The starting design is a 120-residue nanobody modelled against NapD, a chaperone from Gammaproteobacteria. All structures and changes in binding described here come from computation, not experiment.

Target sequence: MAICSLIVQANPQCLDTVKESLGAMKGVEVHAHNEQGKMVVSIDHPSRTYCSQAMSDMTQIQGVMSTSLVYEYQEDLEPGFASK

Starting nanobody: EVQLVESGGGLVQPGGSLRLSCAASGFALFIPRAAWFRQAPGKEREFVAESILGHYYRYGASVVGRFTMSRDDSKNTVYLQMNSLRAEDTAVYYCAALIFYYDGGVHEYWGQGTLVTVSS

Residues are numbered sequentially along each chain, not by an antibody scheme. The nanobody covers the target's strands and the tail that follows them. In CDR1, Leu29 and Phe30 rest against target Val40, while Arg33 hydrogen bonds to target Tyr71. CDR2 gathers around target Ile3, Asp44 and Tyr73. From CDR3, Phe100 and Tyr102 lie across the strands near target Val40. In the tail, target Phe81 is surrounded by binder side chains, including Ala35, Leu98 and Trp110.

Each round alters the baseline, the best design so far, and its changes are carried forward only if the variant ranks higher.

## Round 1: Arg58, Leu98 and Tyr102

Changing Arg58 to Met, Leu98 to Tyr and Tyr102 to Arg brings a large predicted loss. The variant cannot be placed reliably on the target, so its contacts are unknown. Met cannot repeat Arg58's hydrogen bond to target Tyr73, and Arg102 could bring positive charge near target Lys38, but the three effects cannot be separated.

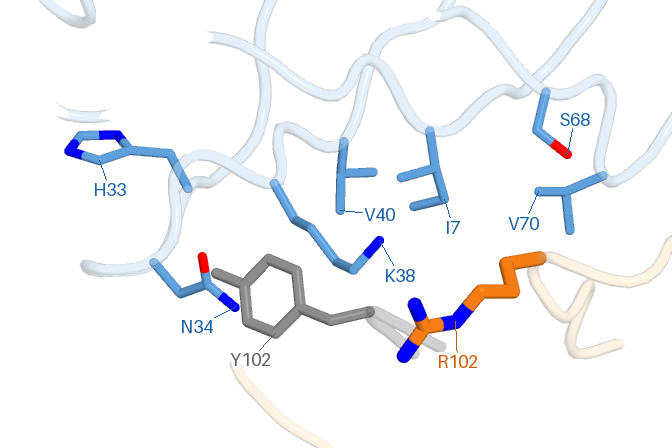
Tyr102 to Arg laid onto the baseline pose near target His33, Asn34 and Lys38, with the old side chain gray, the new one orange and target residues blue. Throughout, dashed lines are the polar contacts of just the one model drawn; only those that persist from model to model count as bonds in the text.

## Round 2: Leu98

With Leu98 to Ala alone, predicted affinity falls. Leucine lies against the rings of target Tyr71 and Phe81. Alanine's methyl group probably leaves that space underfilled, although the variant's position is too uncertain to confirm this.

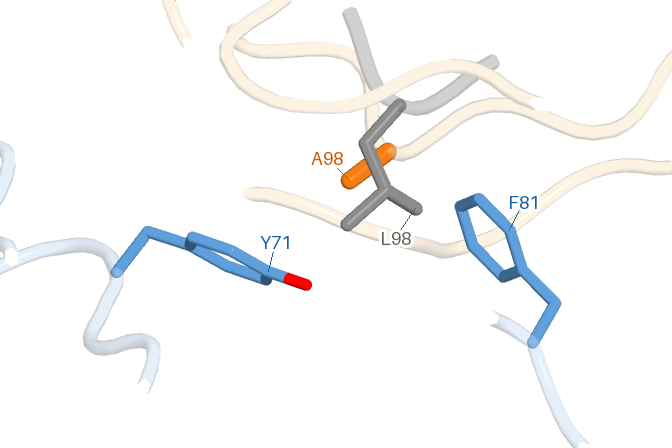
Leu98 to Ala, with target Tyr71 and Phe81.

## Round 3: Phe30, Leu98 and Tyr101

Phe30 to Leu, Leu98 to Asp and Tyr101 to Leu together score below the baseline. No dependable pose emerges. Tyr101 only grazes target Ile7, so more seems at stake in removing Phe30's ring from target His31 and Val40, or in putting a short, charged side chain at 98.

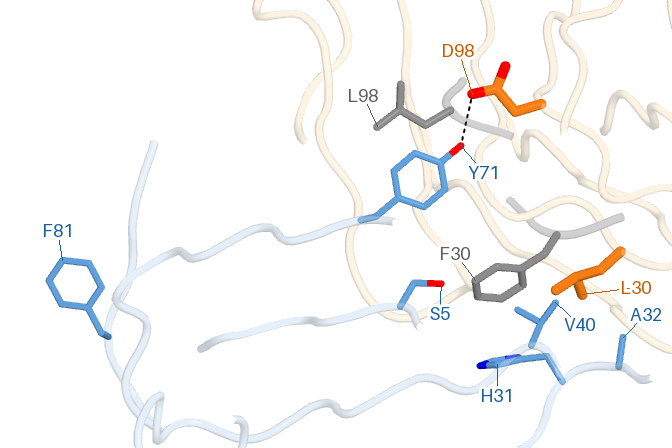
Phe30 to Leu and Leu98 to Asp, with target His31, Val40, Tyr71 and Phe81.

## Round 4: Arg58

Arg58 to Asn leaves predicted affinity about the same. Asparagine's amide keeps the hydrogen bond to target Tyr73, which suggests that arginine's length and charge are dispensable here. With nothing gained, the baseline retains Arg58.

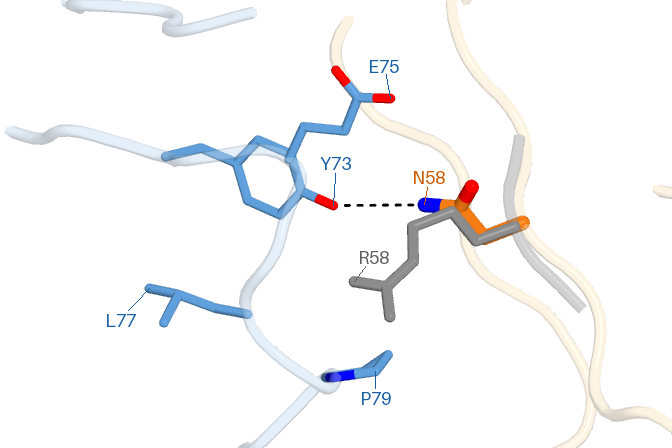
Arg58 to Asn, with target Tyr73, Glu75 and Leu77.

## Round 5: Phe30

The predicted effect of Phe30 to Ile is negative. Isoleucine still meets target His31 and Val40 and adds target Ala32, but binder Phe100 loses touch with target Ile7. A flat ring may suit this surface better than a branched side chain, and the swap appears to disturb packing nearby.

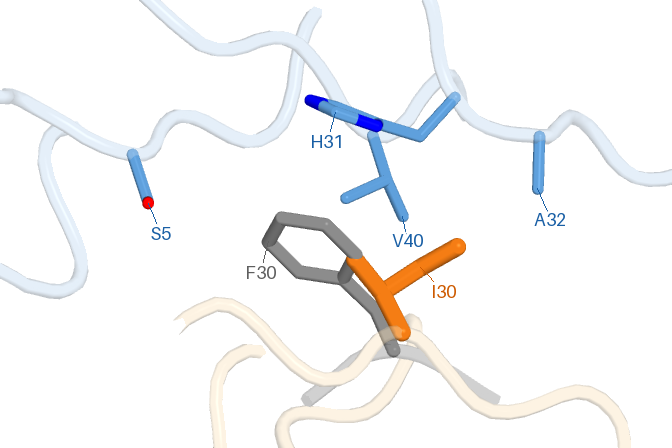
Phe30 to Ile, with target His31, Ala32 and Val40.

## Round 6: Arg58

When Arg58 changes to Leu, the design ranks lower. Its pose is unresolved, but leucine has no polar group to offer target Tyr73. Since asparagine is tolerated and is similar in size, the missing hydrogen bond is the likely cause.

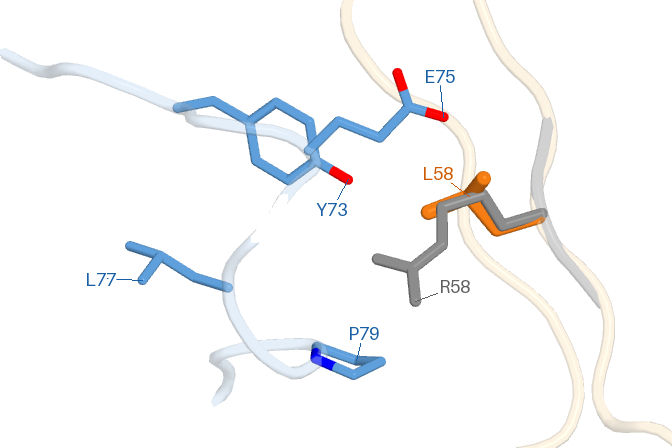
Arg58 to Leu laid onto the baseline pose, with target Tyr73, Glu75 and Leu77.

## Round 7: Ile52, Tyr56 and Phe100

Predicted affinity falls sharply with Ile52 to Trp, Tyr56 to Val and Phe100 to Tyr. The model finds no convincing placement. Tryptophan may crowd target Ile3 and Tyr73, valine cannot make Tyr56's hydrogen bond to target Asp44, and Tyr100 adds a hydroxyl near the nonpolar target residues Ile7, Val40 and Val70. Any of these could contribute.

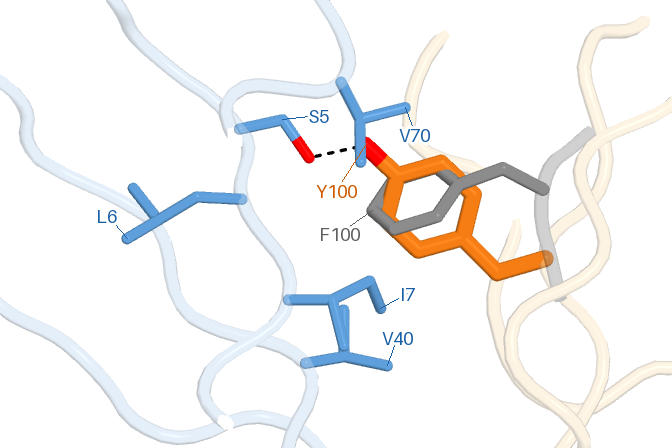
Phe100 to Tyr, with target Ser5, Ile7, Val40 and Val70.

## Round 8: Phe30

Phe30 to Arg gives a predicted loss. A flexible, charged side chain replaces the ring that covers target His31 and Val40, and the binding geometry becomes uncertain. Taken with the isoleucine result, this points to a preference for phenylalanine's flat, nonpolar face.

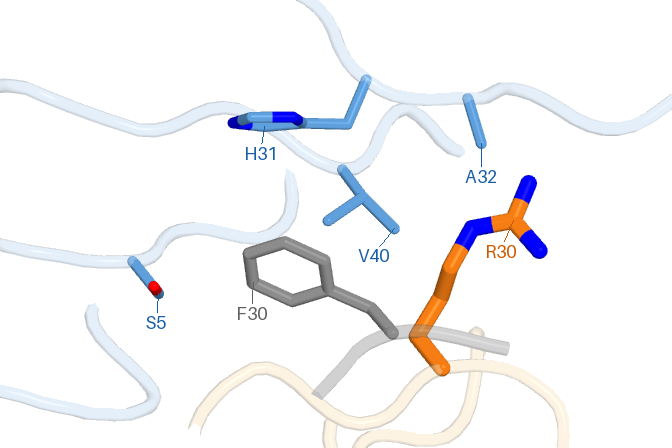
Phe30 to Arg, with target His31, Ala32 and Val40.

## Round 9: Leu29, Leu98 and Val106

A variant combining Leu29 to Trp, Leu98 to Ser and Val106 to Pro scores far below the baseline. It has no trustworthy pose. Tryptophan adds bulk beside target Val40, serine shortens the reach toward target Tyr71 and Phe81, and proline restricts the backbone where Val106 meets target Val70. Their separate costs are unknown.

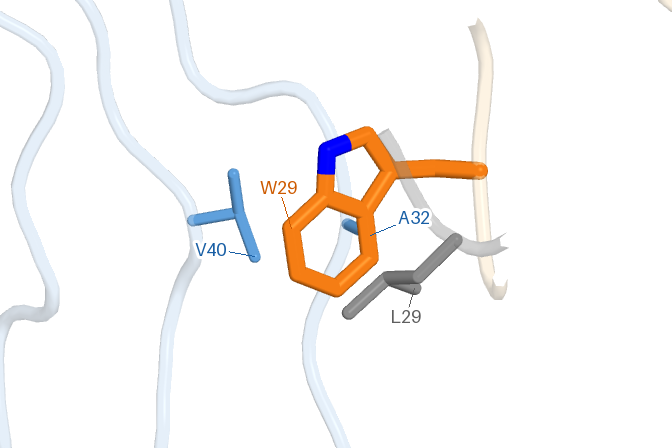
Leu29 to Trp laid onto the baseline pose, with target Ala32 and Val40.

## Round 10: Arg58, Tyr102 and Glu108

For Arg58 to Val, Tyr102 to Asp and Glu108 to Lys, the predicted effect is negative. The new contacts cannot be read with confidence. Valine, like leucine, cannot hydrogen bond to target Tyr73. Asp102 gives up a ring spanning target Ala32 to Asn34, and Lys108 reverses the charge of a residue that hydrogen bonds to the backbone of target Ala82.

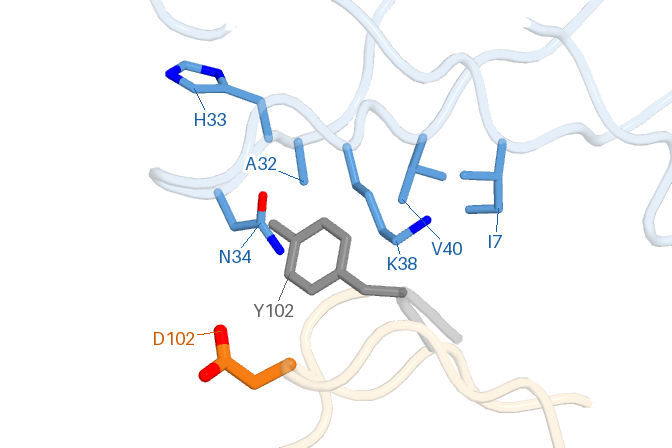
Tyr102 to Asp laid onto the baseline pose, with target His33, Asn34, Lys38 and Val40.

## Round 11: Phe30, Arg33 and Tyr101

Phe30 to Asn, Arg33 to Trp and Tyr101 to Leu produce a large predicted loss, with no settled pose. Removing the ring at 30 is already suspect. In addition, rigid tryptophan may not fit where flexible Arg33 runs among target Tyr71, Tyr73 and Phe81.

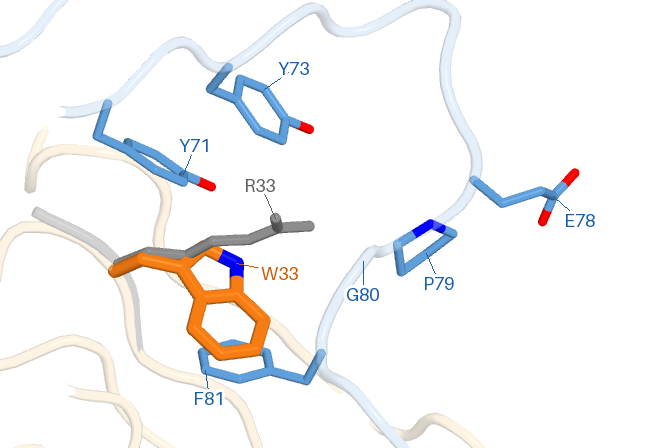
Arg33 to Trp laid onto the baseline pose, with target Tyr71, Tyr73 and Phe81.

## Round 12: Phe30, Arg33 and Phe100

The design ranks much lower with Phe30 to Thr, Arg33 to Asn and Phe100 to Trp. Its placement is again doubtful. Both CDR1 side chains shrink, perhaps uncovering target Val40 and Phe81, while a larger ring must fit beside target Ile7 and Val70. No single change can be blamed.

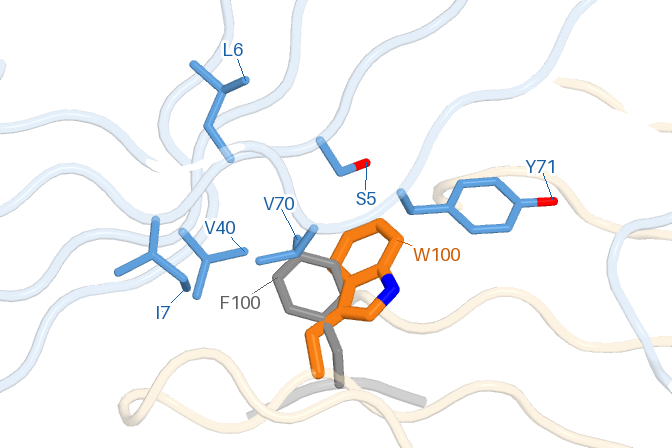
Phe100 to Trp, with target Ser5, Ile7, Val40 and Val70.

## Round 13: Leu53

Leu53 to Ile scores about level with the baseline. The side chain stays against target Ser42 and trades target Ile3 for Ser5 and His31. Elsewhere, binder Arg33, Phe100 and Tyr102 stop packing against target Tyr73, Ser5 and Ala32, respectively. These shifts seem to balance, and the change is not kept.

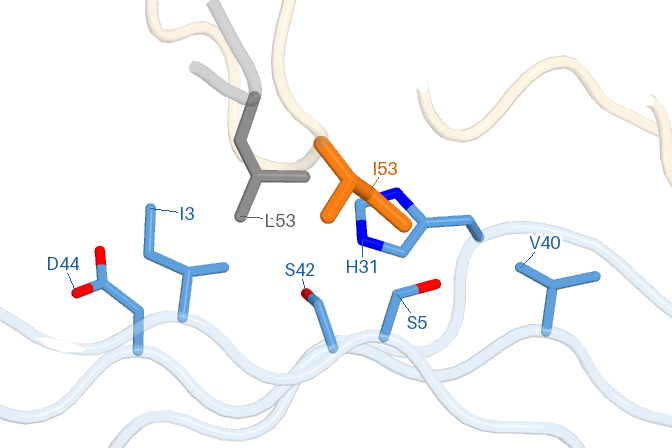
Leu53 to Ile, with target Ile3, Ser5, His31 and Ser42.

## Round 14: Leu53, Tyr56 and Glu108

Combining Leu53 to Ile with Tyr56 to Met and Glu108 to Ile lowers predicted affinity. The pose is unreliable, but Ile53 is neutral alone, so suspicion shifts to the other two. Both remove hydrogen-bonding groups, Tyr56's to target Asp44 and Glu108's to the backbone of target Ala82.

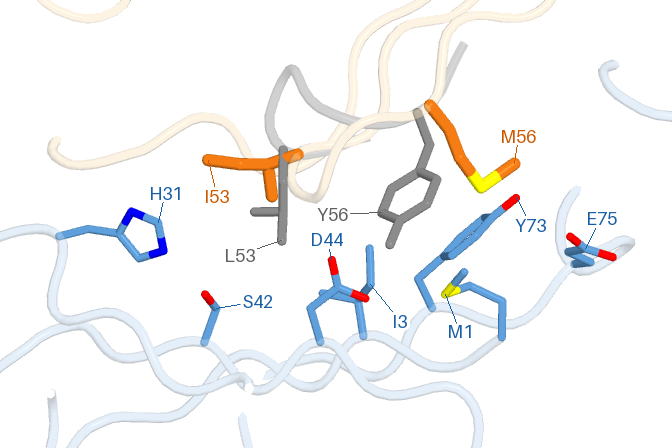
Tyr56 to Met and Leu53 to Ile, with target Met1, Ile3, Ser42 and Asp44.

## Round 15: Leu53, Leu98 and Tyr102

Combining Leu53 to Ile with Leu98 to Glu and Tyr102 to Glu raises predicted affinity. All three enter the baseline.

Ile53 sits against target Ser5, His31 and Ser42, as before. Glu98 only brushes target Val70, Tyr71 and Phe81. Glu102 gives up tyrosine's broad packing but forms hydrogen bonds involving backbone atoms with target Asn34 and Glu35, despite lying close to the latter's negative charge. CDR1 also resettles: Leu29 moves from target Val40 to Asn34, Phe30 gains target Ala32, and Pro32 reaches target Val40. Binder Arg33 loses its hydrogen bond to target Tyr71 and its contact with Tyr73.

Because Ile53 is neutral alone, the gain probably involves one or both glutamates, perhaps through this altered seating. Neither is isolated, and the contacts do not fully explain the result.

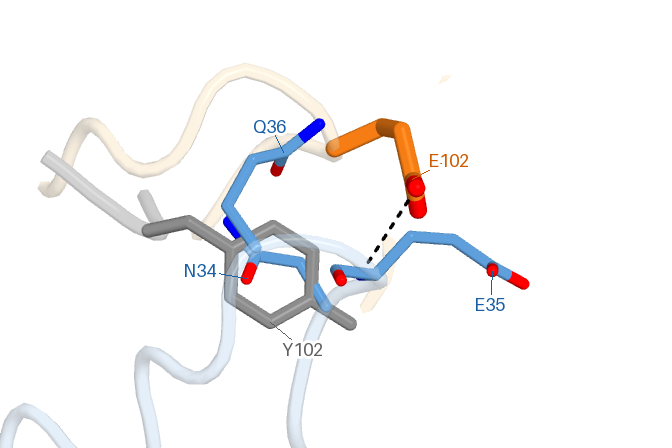
Tyr102 to Glu, with the old binder laid onto the new pose beside target Asn34, Glu35 and Gln36.

## Round 16: Ala34, Ile53 and Gly104

Ala34 to Asp, Ile53 to Gln and Gly104 to Asp rank far below the new baseline. No clear pose results. Binder Ala34 is only at the fringe of target Phe81, and Gly104 at that of target Asn34 and Lys38, yet aspartates could be hard to accommodate if space is tight. Gln53 also makes a nonpolar packing residue polar. The cause remains open.

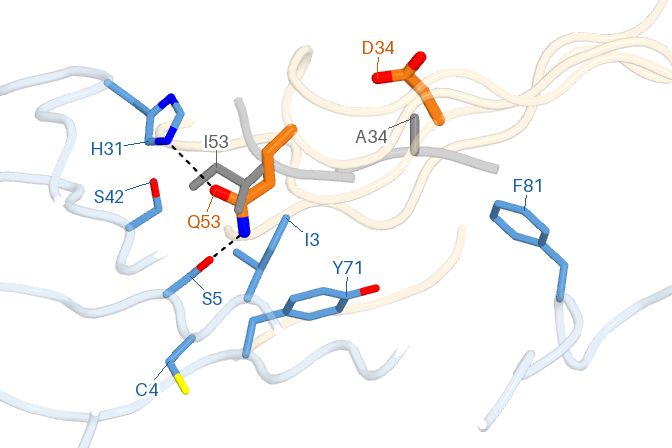
Ile53 to Gln and Ala34 to Asp, with target Ser5, His31, Ser42 and Phe81.

## Round 17: Tyr56, Arg58 and Val106

With Tyr56 to Asn, Arg58 to Tyr and Val106 to Phe, the predicted effect is strongly negative. The variant cannot be positioned with any certainty. In this baseline Arg58 hydrogen bonds to the backbone of target Glu75 and Leu77, which tyrosine is unlikely to match. Asn56 offers less surface to target Met1 and Ile3, and Phe106 may crowd target Ile7.

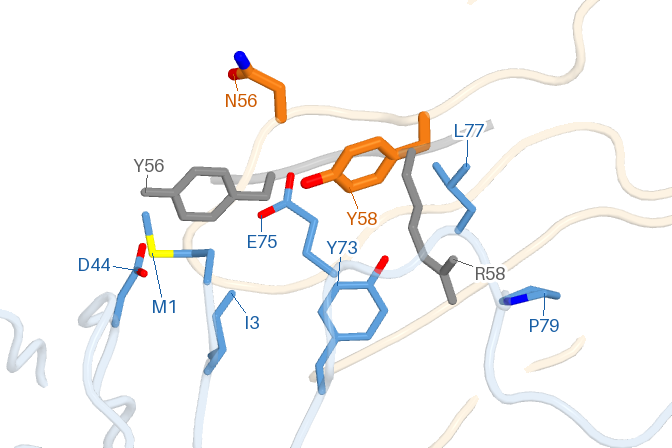
Arg58 to Tyr and Tyr56 to Asn, with target Ile3, Asp44, Tyr73, Glu75 and Leu77.

## Round 18: Pro32

Pro32 to Ile yields a predicted gain and is kept. Proline touches target Val40, whereas isoleucine reaches both Val40 and Val70. Better filling of this nonpolar patch is a plausible reason. Binder Glu102 also no longer lies close to the like charge of target Glu35, which may help.

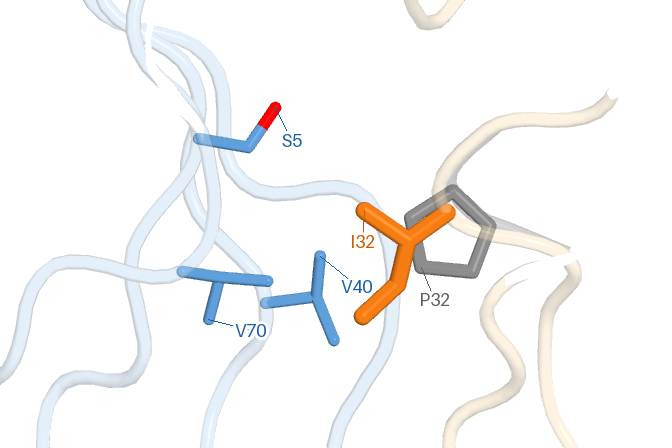
Pro32 to Ile, with target Ser5, Val40 and Val70.

## The final design

The best design carries Pro32 to Ile, Leu53 to Ile, Leu98 to Glu and Tyr102 to Glu. It ranks far higher than the start, and its interface is predicted with confidence. Binder Phe100 now covers much of the patch that Tyr102 originally held, including target His33, Asn34 and Lys38.

Final nanobody: EVQLVESGGGLVQPGGSLRLSCAASGFALFIIRAAWFRQAPGKEREFVAESIIGHYYRYGASVVGRFTMSRDDSKNTVYLQMNSLRAEDTAVYYCAAEIFYEDGGVHEYWGQGTLVTVSS

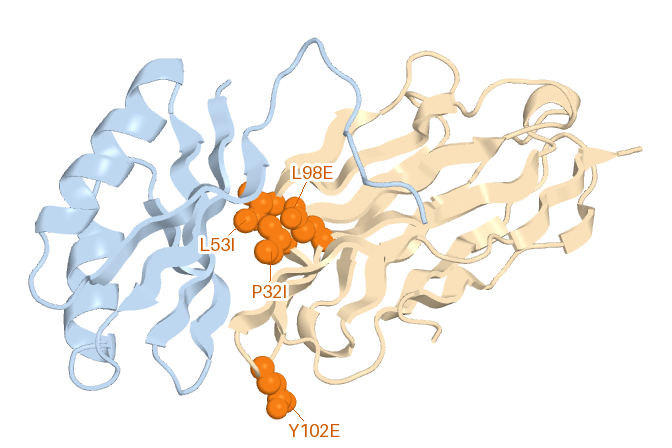
The final complex, with the target pale blue, the binder pale orange and side chains that differ from the start as orange spheres.

## What the target wants

On the strands, the predictions favor nonpolar side chains around target Val40: phenylalanine at binder position 30 and isoleucine at 32, which also reaches target Val70. Phe100 lies centrally, though it was replaced only alongside other changes. Leucine and isoleucine serve about equally at 53.

Toward the edges, they favor hydrogen bonding. Binder position 58 takes a polar side chain near target Tyr73, with arginine and asparagine comparable in the starting design. The final design also keeps Tyr56 bonded to target Asp44, Glu108 bonded to the backbone of target Ala82, and Arg33, Ala35, Ala96 and Trp110 around target Phe81. Glutamates at 98 and 102 are supported only as a pair accompanying Ile53.

The clearest changes to avoid, each a predicted loss on its own, are isoleucine or arginine at 30, leucine at 58 and alanine at 98. Bulkier side chains at 29, 33, 52, 100 and 106 warrant caution, although that evidence comes only from combinations.